User: The target is a winged helix-turn-helix domain-containing protein from Lactococcus: MIQRLKYSMIWIRNEVLMMGKISQSDRILQFIKEKGSITRLQAANEVGAFELSARIVELEREGYTFIKEPIKVKNRYGDTVRVMQYSLFGE

The starting design is a 93-residue minibinder: MKLEKGKLYKINVESNGKSIEVLAQLDEFGITLDVFGNGLSKKQQRIVVKALRKLAKENGLKRQFLFKKLSEEEMKELMKEYEVVEIDIEVVQ

Computed backbone of the complex, before any changes:
Amino acid sequence: MIQRLKYSMIWIRNEVLMMGKISQSDRILQFIKEKGSITRLQAANEVGAFELSARIVELEREGYTFIKEPIKVKNRYGDTVRVMQYSLFGE
Amino acid sequence: MKLEKGKLYKINVESNGKSIEVLAQLDEFGITLDVFGNGLSKKQQRIVVKALRKLAKENGLKRQFLFKKLSEEEMKELMKEYEVVEIDIEVVQ
């Protein structure tokens, strides 16, 4: 236990540092798991990520796959704009 | 069937005389299933979704699945790290 306590203190510190170093790609993945999908505006506003497509490419290089579908949304001025939506497979 | 964290589920999905093998695991947040396969096509992924829909519902999980491609070697290493539970599921149609 004493040897494990020493490792525990270092391990706890590293775990906190790892949590504080969570990448934008990891945060985008978490958002998609929770909400089912993500768009560029959600990535910017909810995750702080301003280059969603680049982050999705990084995730795809890691082996993740997503459904990619253009959707129409209204901006804050009421204009209809087309954006790419990235989502999980499912219903 | 109740899914448990810390277990890895080796799932054989049968559809139209063809079989698809995946590994599945509760994600770390308990929201979805992580699904690992060796080069599944989009069509195969949709078949797997159909197979896992009921299992996910029974466990209070979202019926949306995060797919990650693993090499055959990576899948073998993953099976060494966890208690492996085997499941067979048949997809009608």
């Amino acid at each position: 236990m004493i040897q494990r306590l020493k490792y525990s203190m270092i391990w706890i510190r590293n775990e906190v540092l790892m949590m504080g170093k969570i990448s934008q790609s990891d945060r985008i993945l978490q958002f998609i798991k929770e909400k089912g999908s993500i768009t560029r505006l959600q990535a910017a506003n909810e995750v702080g990520a301003f280059e969603l497509s680049a982050r999705i490419v990084e995730l795809e290089r890691e082996g993740y796959t997503f459904i990619k579908e253009p959707i129409k949304v209204k901006n804050r001025y009421g204009d209809t704009v087309r954006v790419m939506q990235y989502s999980l497979f499912g219903e | 069937m109740k899914l448990e964290k810390g277990k890895l589920y080796k799932i054989n999905v049968e559809s139209n005389g063809k079989s698809i093998e995946v590994l599945a695991q509760l994600d770390e947040f308990g929201i979805t299933l992580d699904v690992f396969g060796n080069g599944l096509s989009k069509k195969q992924q949709r078949i797997v979704v159909k197979a896992l829909r009921k299992l996910a519902k029974e466990n209070g999980l979202k019926r949306q699945f995060l797919f990650k491609k693993l090499s055959e070697e990576e899948m073998k290493e993953l099976m060494k790290e966890y208690e492996v539970v085997e499941i067979d599921i048949e997809v009608v149609q």

Where do they meet?

Model: Binder strand 4 pairs with the backbone of target G63, T65 and F89. Binder helix 1 covers target F89, binder D27 and D34 form salt bridges with target K33, and binder R63 forms one with target E91. Every structure and effect on binding described here is computed, not measured.

User: The first step is R63Q/K68A. R63 holds target E91 by backbone and salt bridge, while K68 lies against target G63 and Y64. What happens?

Model: Predicted affinity falls sharply, and the model finds no reliable pose. Both substitutions remove a positive charge, but their effects can't be separated.

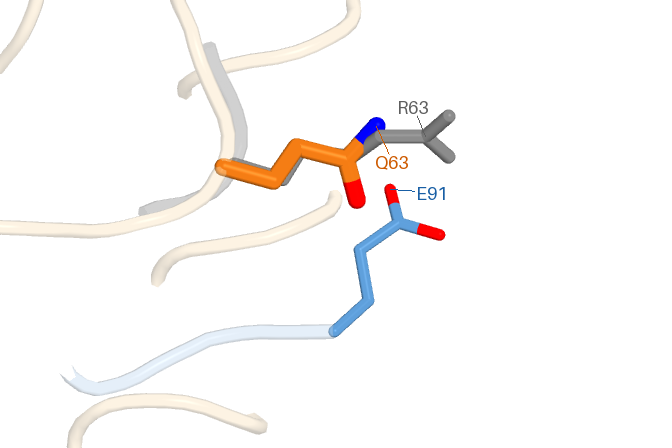
R63Q near target E91, overlaid on the earlier pose, with old side chain gray, new orange and target blue. These views use one predicted model apiece and draw its polar contacts as dashes; only those that persist from model to model count as bonds in the text.

User: And K68F, at that same contact with target G63 and Y64?

Model: It underperforms badly in silico, leaving the binder's placement uncertain. A rigid ring may suit this spot less than flexible lysine, whose charge could also complement nearby target E62.

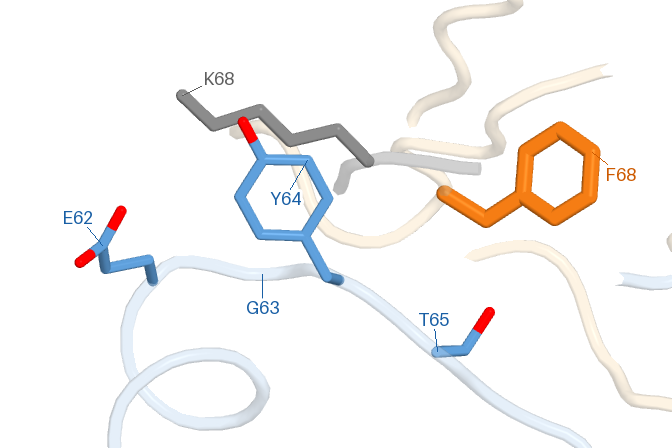
K68F with target E62, G63, Y64 and T65, overlaid on the earlier pose.

User: What about F65W/F67M? F65 pairs with target F89's backbone; F67 pairs with T65's and touches F89.

Model: The pair is predicted to be very damaging, and no dependable complex emerges. Either substitution might unsettle the pairing strand.

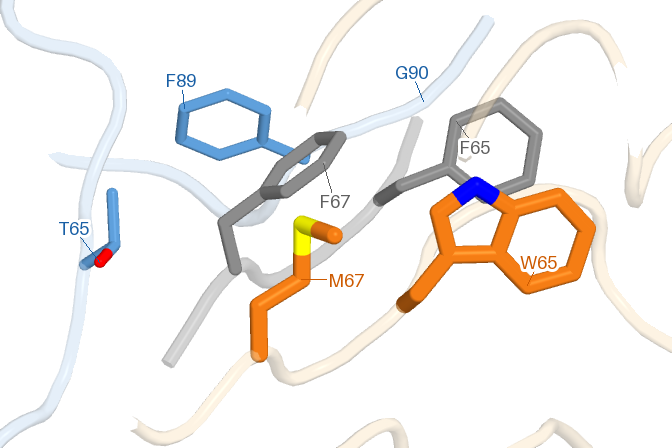
F65W/F67M with target T65, F89 and G90.

User: R46, in helix 1, only grazes target F89. How does R46A fare?

Model: It outperforms the start in silico and becomes the best design so far. Alanine makes no lasting target contact, so the interface doesn't explain the gain.

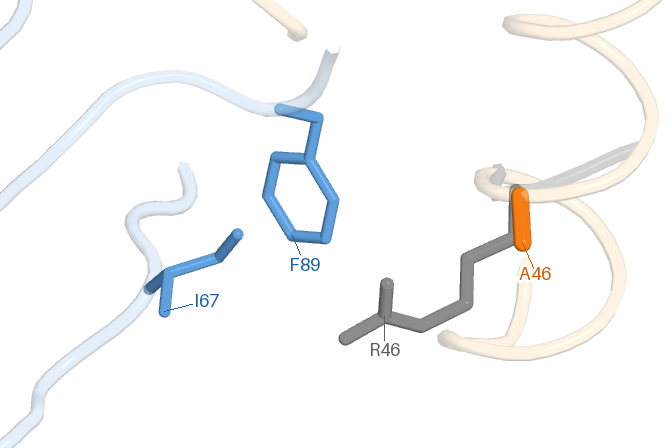
R46A with target I67 and F89.

User: Next is L66Q/F67Y. L66 nestles among target L29, K33, Y64 and L88, and F67 meets T65 and F89.

Model: By the model, this is far less likely to bind. Q66 loses L88, while Y67 keeps its contacts and leans on T65. Binder Q45 loses its hydrogen bond to T65, though binder K62 and F65 gain contacts. A polar amide in a greasy pocket is a plausible cost, but Y67 may contribute.

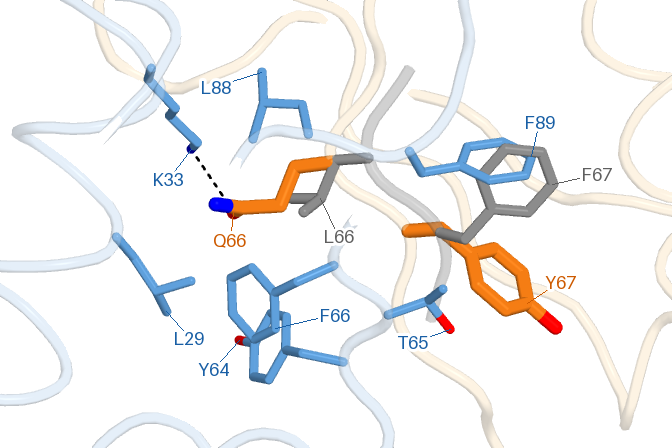
L66Q/F67Y with target L29, K33, Y64, T65, L88 and F89.

User: What if F67, beside target T65 and F89, is changed alone, as F67I?

Model: Predicted affinity falls. Isoleucine keeps the backbone pairing and touches F89, and binder Q64 gains a hydrogen bond to target G36. However, binder Q45 loses its bond to T65, and binder V49 leaves target G90. The phenyl ring may support the neighboring helix better.

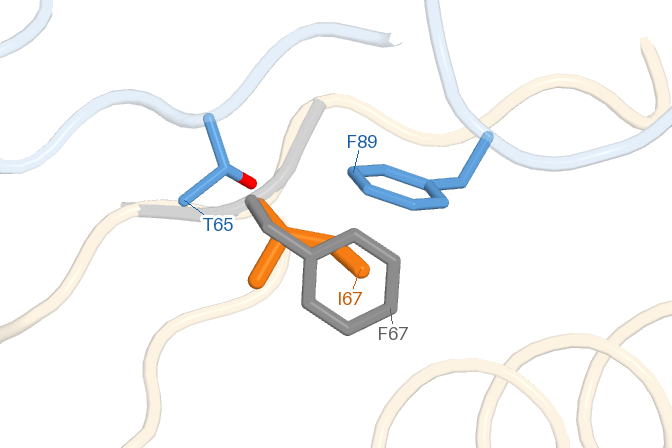
F67I with target T65 and F89, the old binder overlaid on the new pose.

User: How about R63N/F65W, where the old residues bond to target E91 and F89?

Model: It underperforms severely in silico, with no trustworthy pose. Asparagine cannot form the salt bridge and tryptophan adds bulk; either could be responsible.

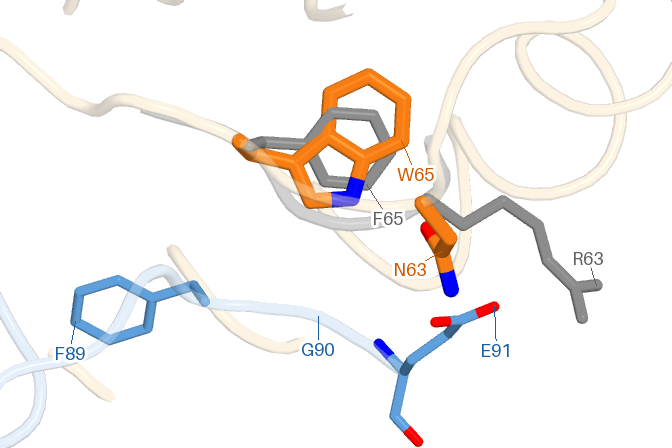
R63N/F65W with target F89, G90 and E91, overlaid on the earlier pose.

User: Now V49I/K69Y. V49 touches target F89 and G90, and K69 both pairs with and rests against target G63.

Model: The model rates this far less likely to bind. I49 keeps valine's contacts, while Y69 keeps only the backbone bond. Binder T32 settles against target K33, and Q45 loses its bond to T65. Extra bulk at either position may be the cause.

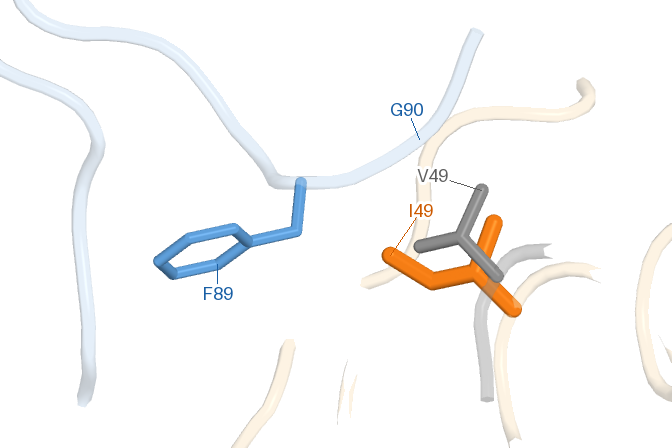
V49I with target F89 and G90.

User: Binder T32 just brushes target K33 and L88. What does T32V do?

Model: It is predicted to be highly damaging, and the pose becomes unreliable. Such faint contacts don't explain that; perhaps threonine's hydroxyl helps shape the binder's loop.

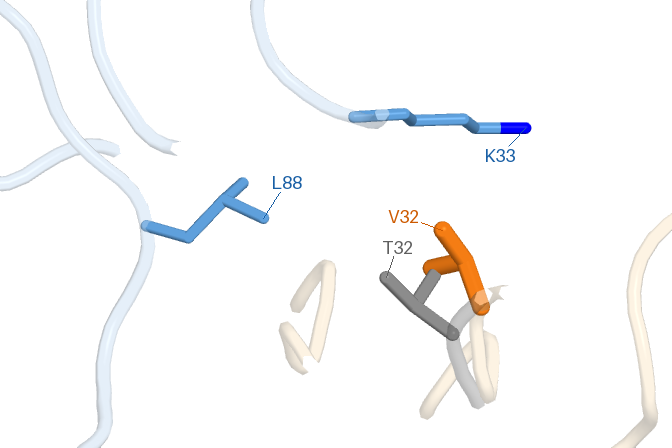
T32V with target K33 and L88, overlaid on the earlier pose.

User: And I31Y/R63K? I31 rests on target E34, and R63 bridges to E91.

Model: Predicted affinity drops steeply, with no convincing placement. Keeping the positive charge is not enough here, though the larger tyrosine could be the problem.

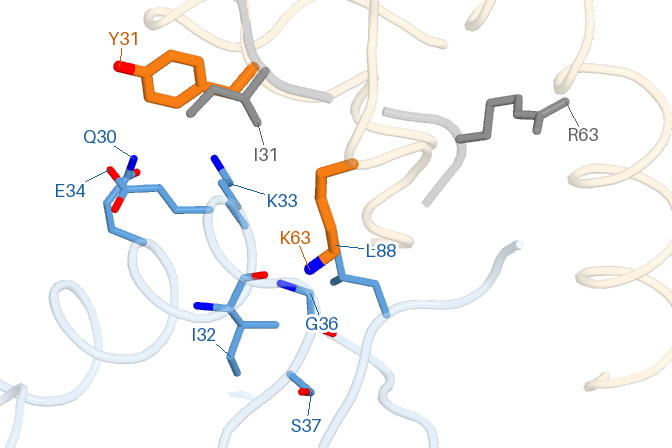
I31Y/R63K with target Q30, K33, E34 and L88, overlaid on the earlier pose.

User: What about Q45M/E81P? Q45 hydrogen-bonds to target T65 and touches F89, while loop residue E81 has no steady partner on the target.

Model: This is predicted to be advantageous and joins R46A in the best design so far. M45 gives up the hydrogen bond and lies against both T65 and F89; P81 makes no lasting contact. Methionine may suit that largely nonpolar surface, or proline may stiffen the loop.

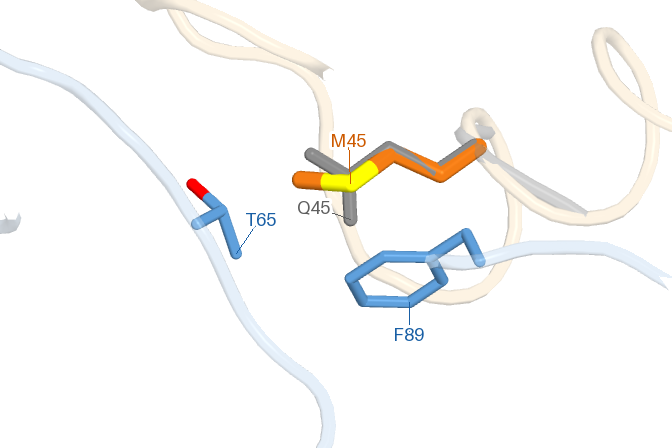
Q45M with target T65 and F89.

User: D34 and R63 form salt bridges with target K33 and E91. How does D34A/R63D do?

Model: It is much less likely to bind, by the model. Neither new residue holds the target, and the pose shifts, pulling binder V49 off F89 and G90 and binder K62 off E34. Losing the bridges probably hurts, and E91 may repel aspartate.

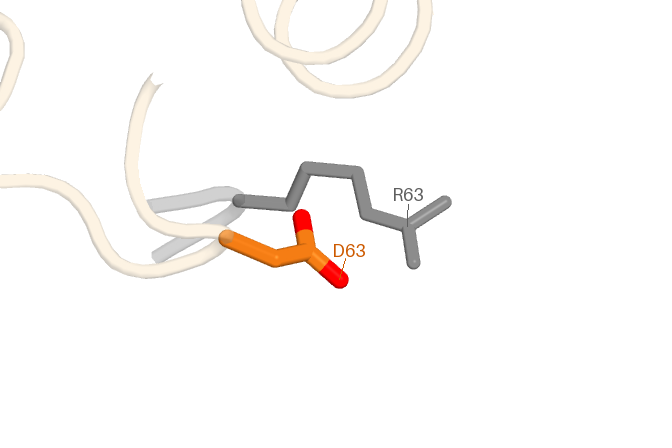
R63D, the old binder overlaid on the new pose, with no target residue close enough to draw.

User: Next, A46R/V49A. A46 has no stable target contact, and V49 touches target F89 and G90.

Model: Predicted affinity rises, making this the best design so far, with Q45M/E81P retained. The restored R46 now lies against F89, and A49 keeps F89 but leaves G90. Binder K42 gains target T65, while K62 loses its bond to E34. Since removing arginine helped earlier, its value may depend on its neighbors: a smaller residue 49 could let the helix settle differently. Neither substitution is isolated here.

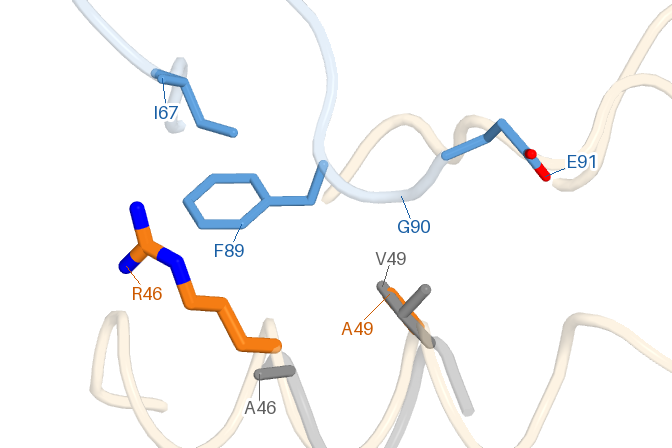
A46R/V49A with target I67, F89, G90 and E91.

User: And D34N/L66F? D34 bridges to target K33, and L66 fills the pocket of L29, K33, Y64 and L88.

Model: It underperforms heavily in silico, yielding no credible pose. Asparagine lacks the charge, and phenylalanine may overfill the pocket.

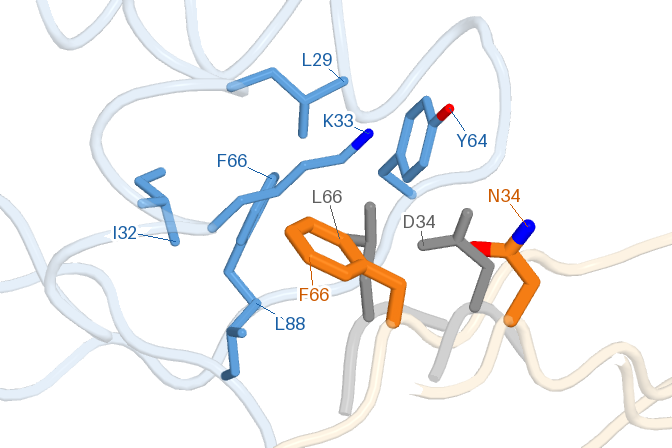
D34N/L66F with target L29, K33, Y64 and L88.

User: What does K69L do, given K69's backbone bond and close fit to target G63?

Model: It is predicted to be tolerated, with about the same affinity, and isn't carried forward. Leucine keeps only the backbone bond, suggesting that lysine's side chain adds little.

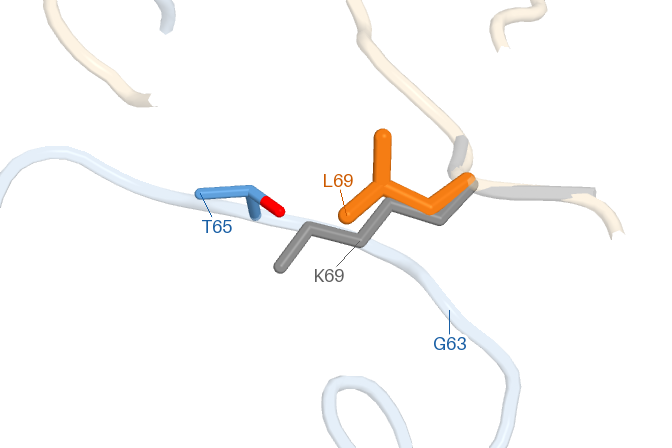
K69L with target G63 and T65.

User: How about D34Q/L66W, again at the bridge to target K33 and the pocket beside it?

Model: Predicted affinity plunges, and the model cannot place the binder with confidence. Lost charge and added bulk again come together, so either may be to blame.

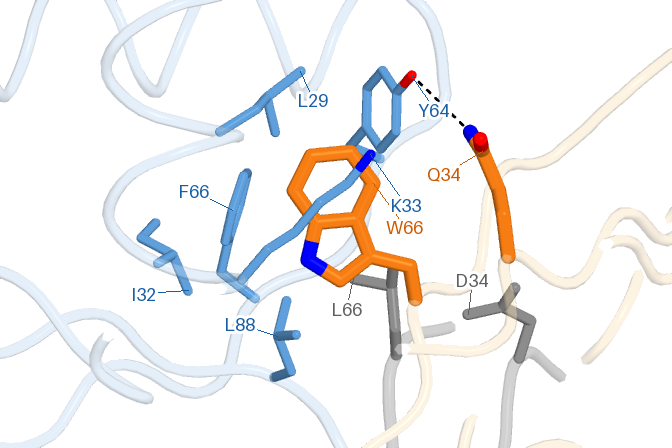
D34Q/L66W with target L29, K33, Y64 and L88.

User: Which design is best overall, and what does this target want?

Model: The best carries Q45M/V49A/E81P, with R46 restored: MKLEKGKLYKINVESNGKSIEVLAQLDEFGITLDVFGNGLSKKQMRIVAKALRKLAKENGLKRQFLFKKLSEEEMKELMKPYEVVEIDIEVVQ

It far outperforms the start in silico, with a confidently modelled interface.

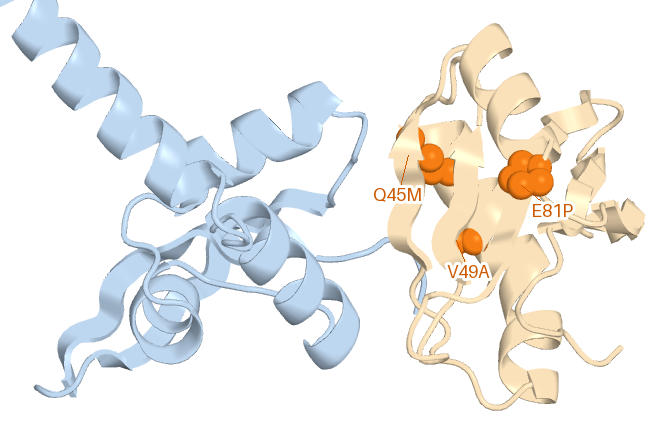
The final complex, target pale blue and binder pale orange, with side chains that differ from the start as orange spheres.

The predictions favor backbone pairing from binder positions 63, 65, 67 and 69 to target E91, F89, T65 and G63. They favor leucine at 66 in the L29/Y64/L88 pocket, aspartates at 27 and 34 facing K33, and arginine at 63 facing E91. Around target F89, they favor phenylalanine at 67, methionine at 45 and alanine at 49, alongside K42 and R46. The evidence for positions 34, 45, 49, 63 and 66 comes only from paired substitutions, and D27 is never varied.

Position 69 accepts leucine, but single substitutions argue for keeping T32, F67 and K68. More tentatively, the predictions advise against removing the salt bridges, enlarging residue 65, or putting polar or aromatic side chains at 66.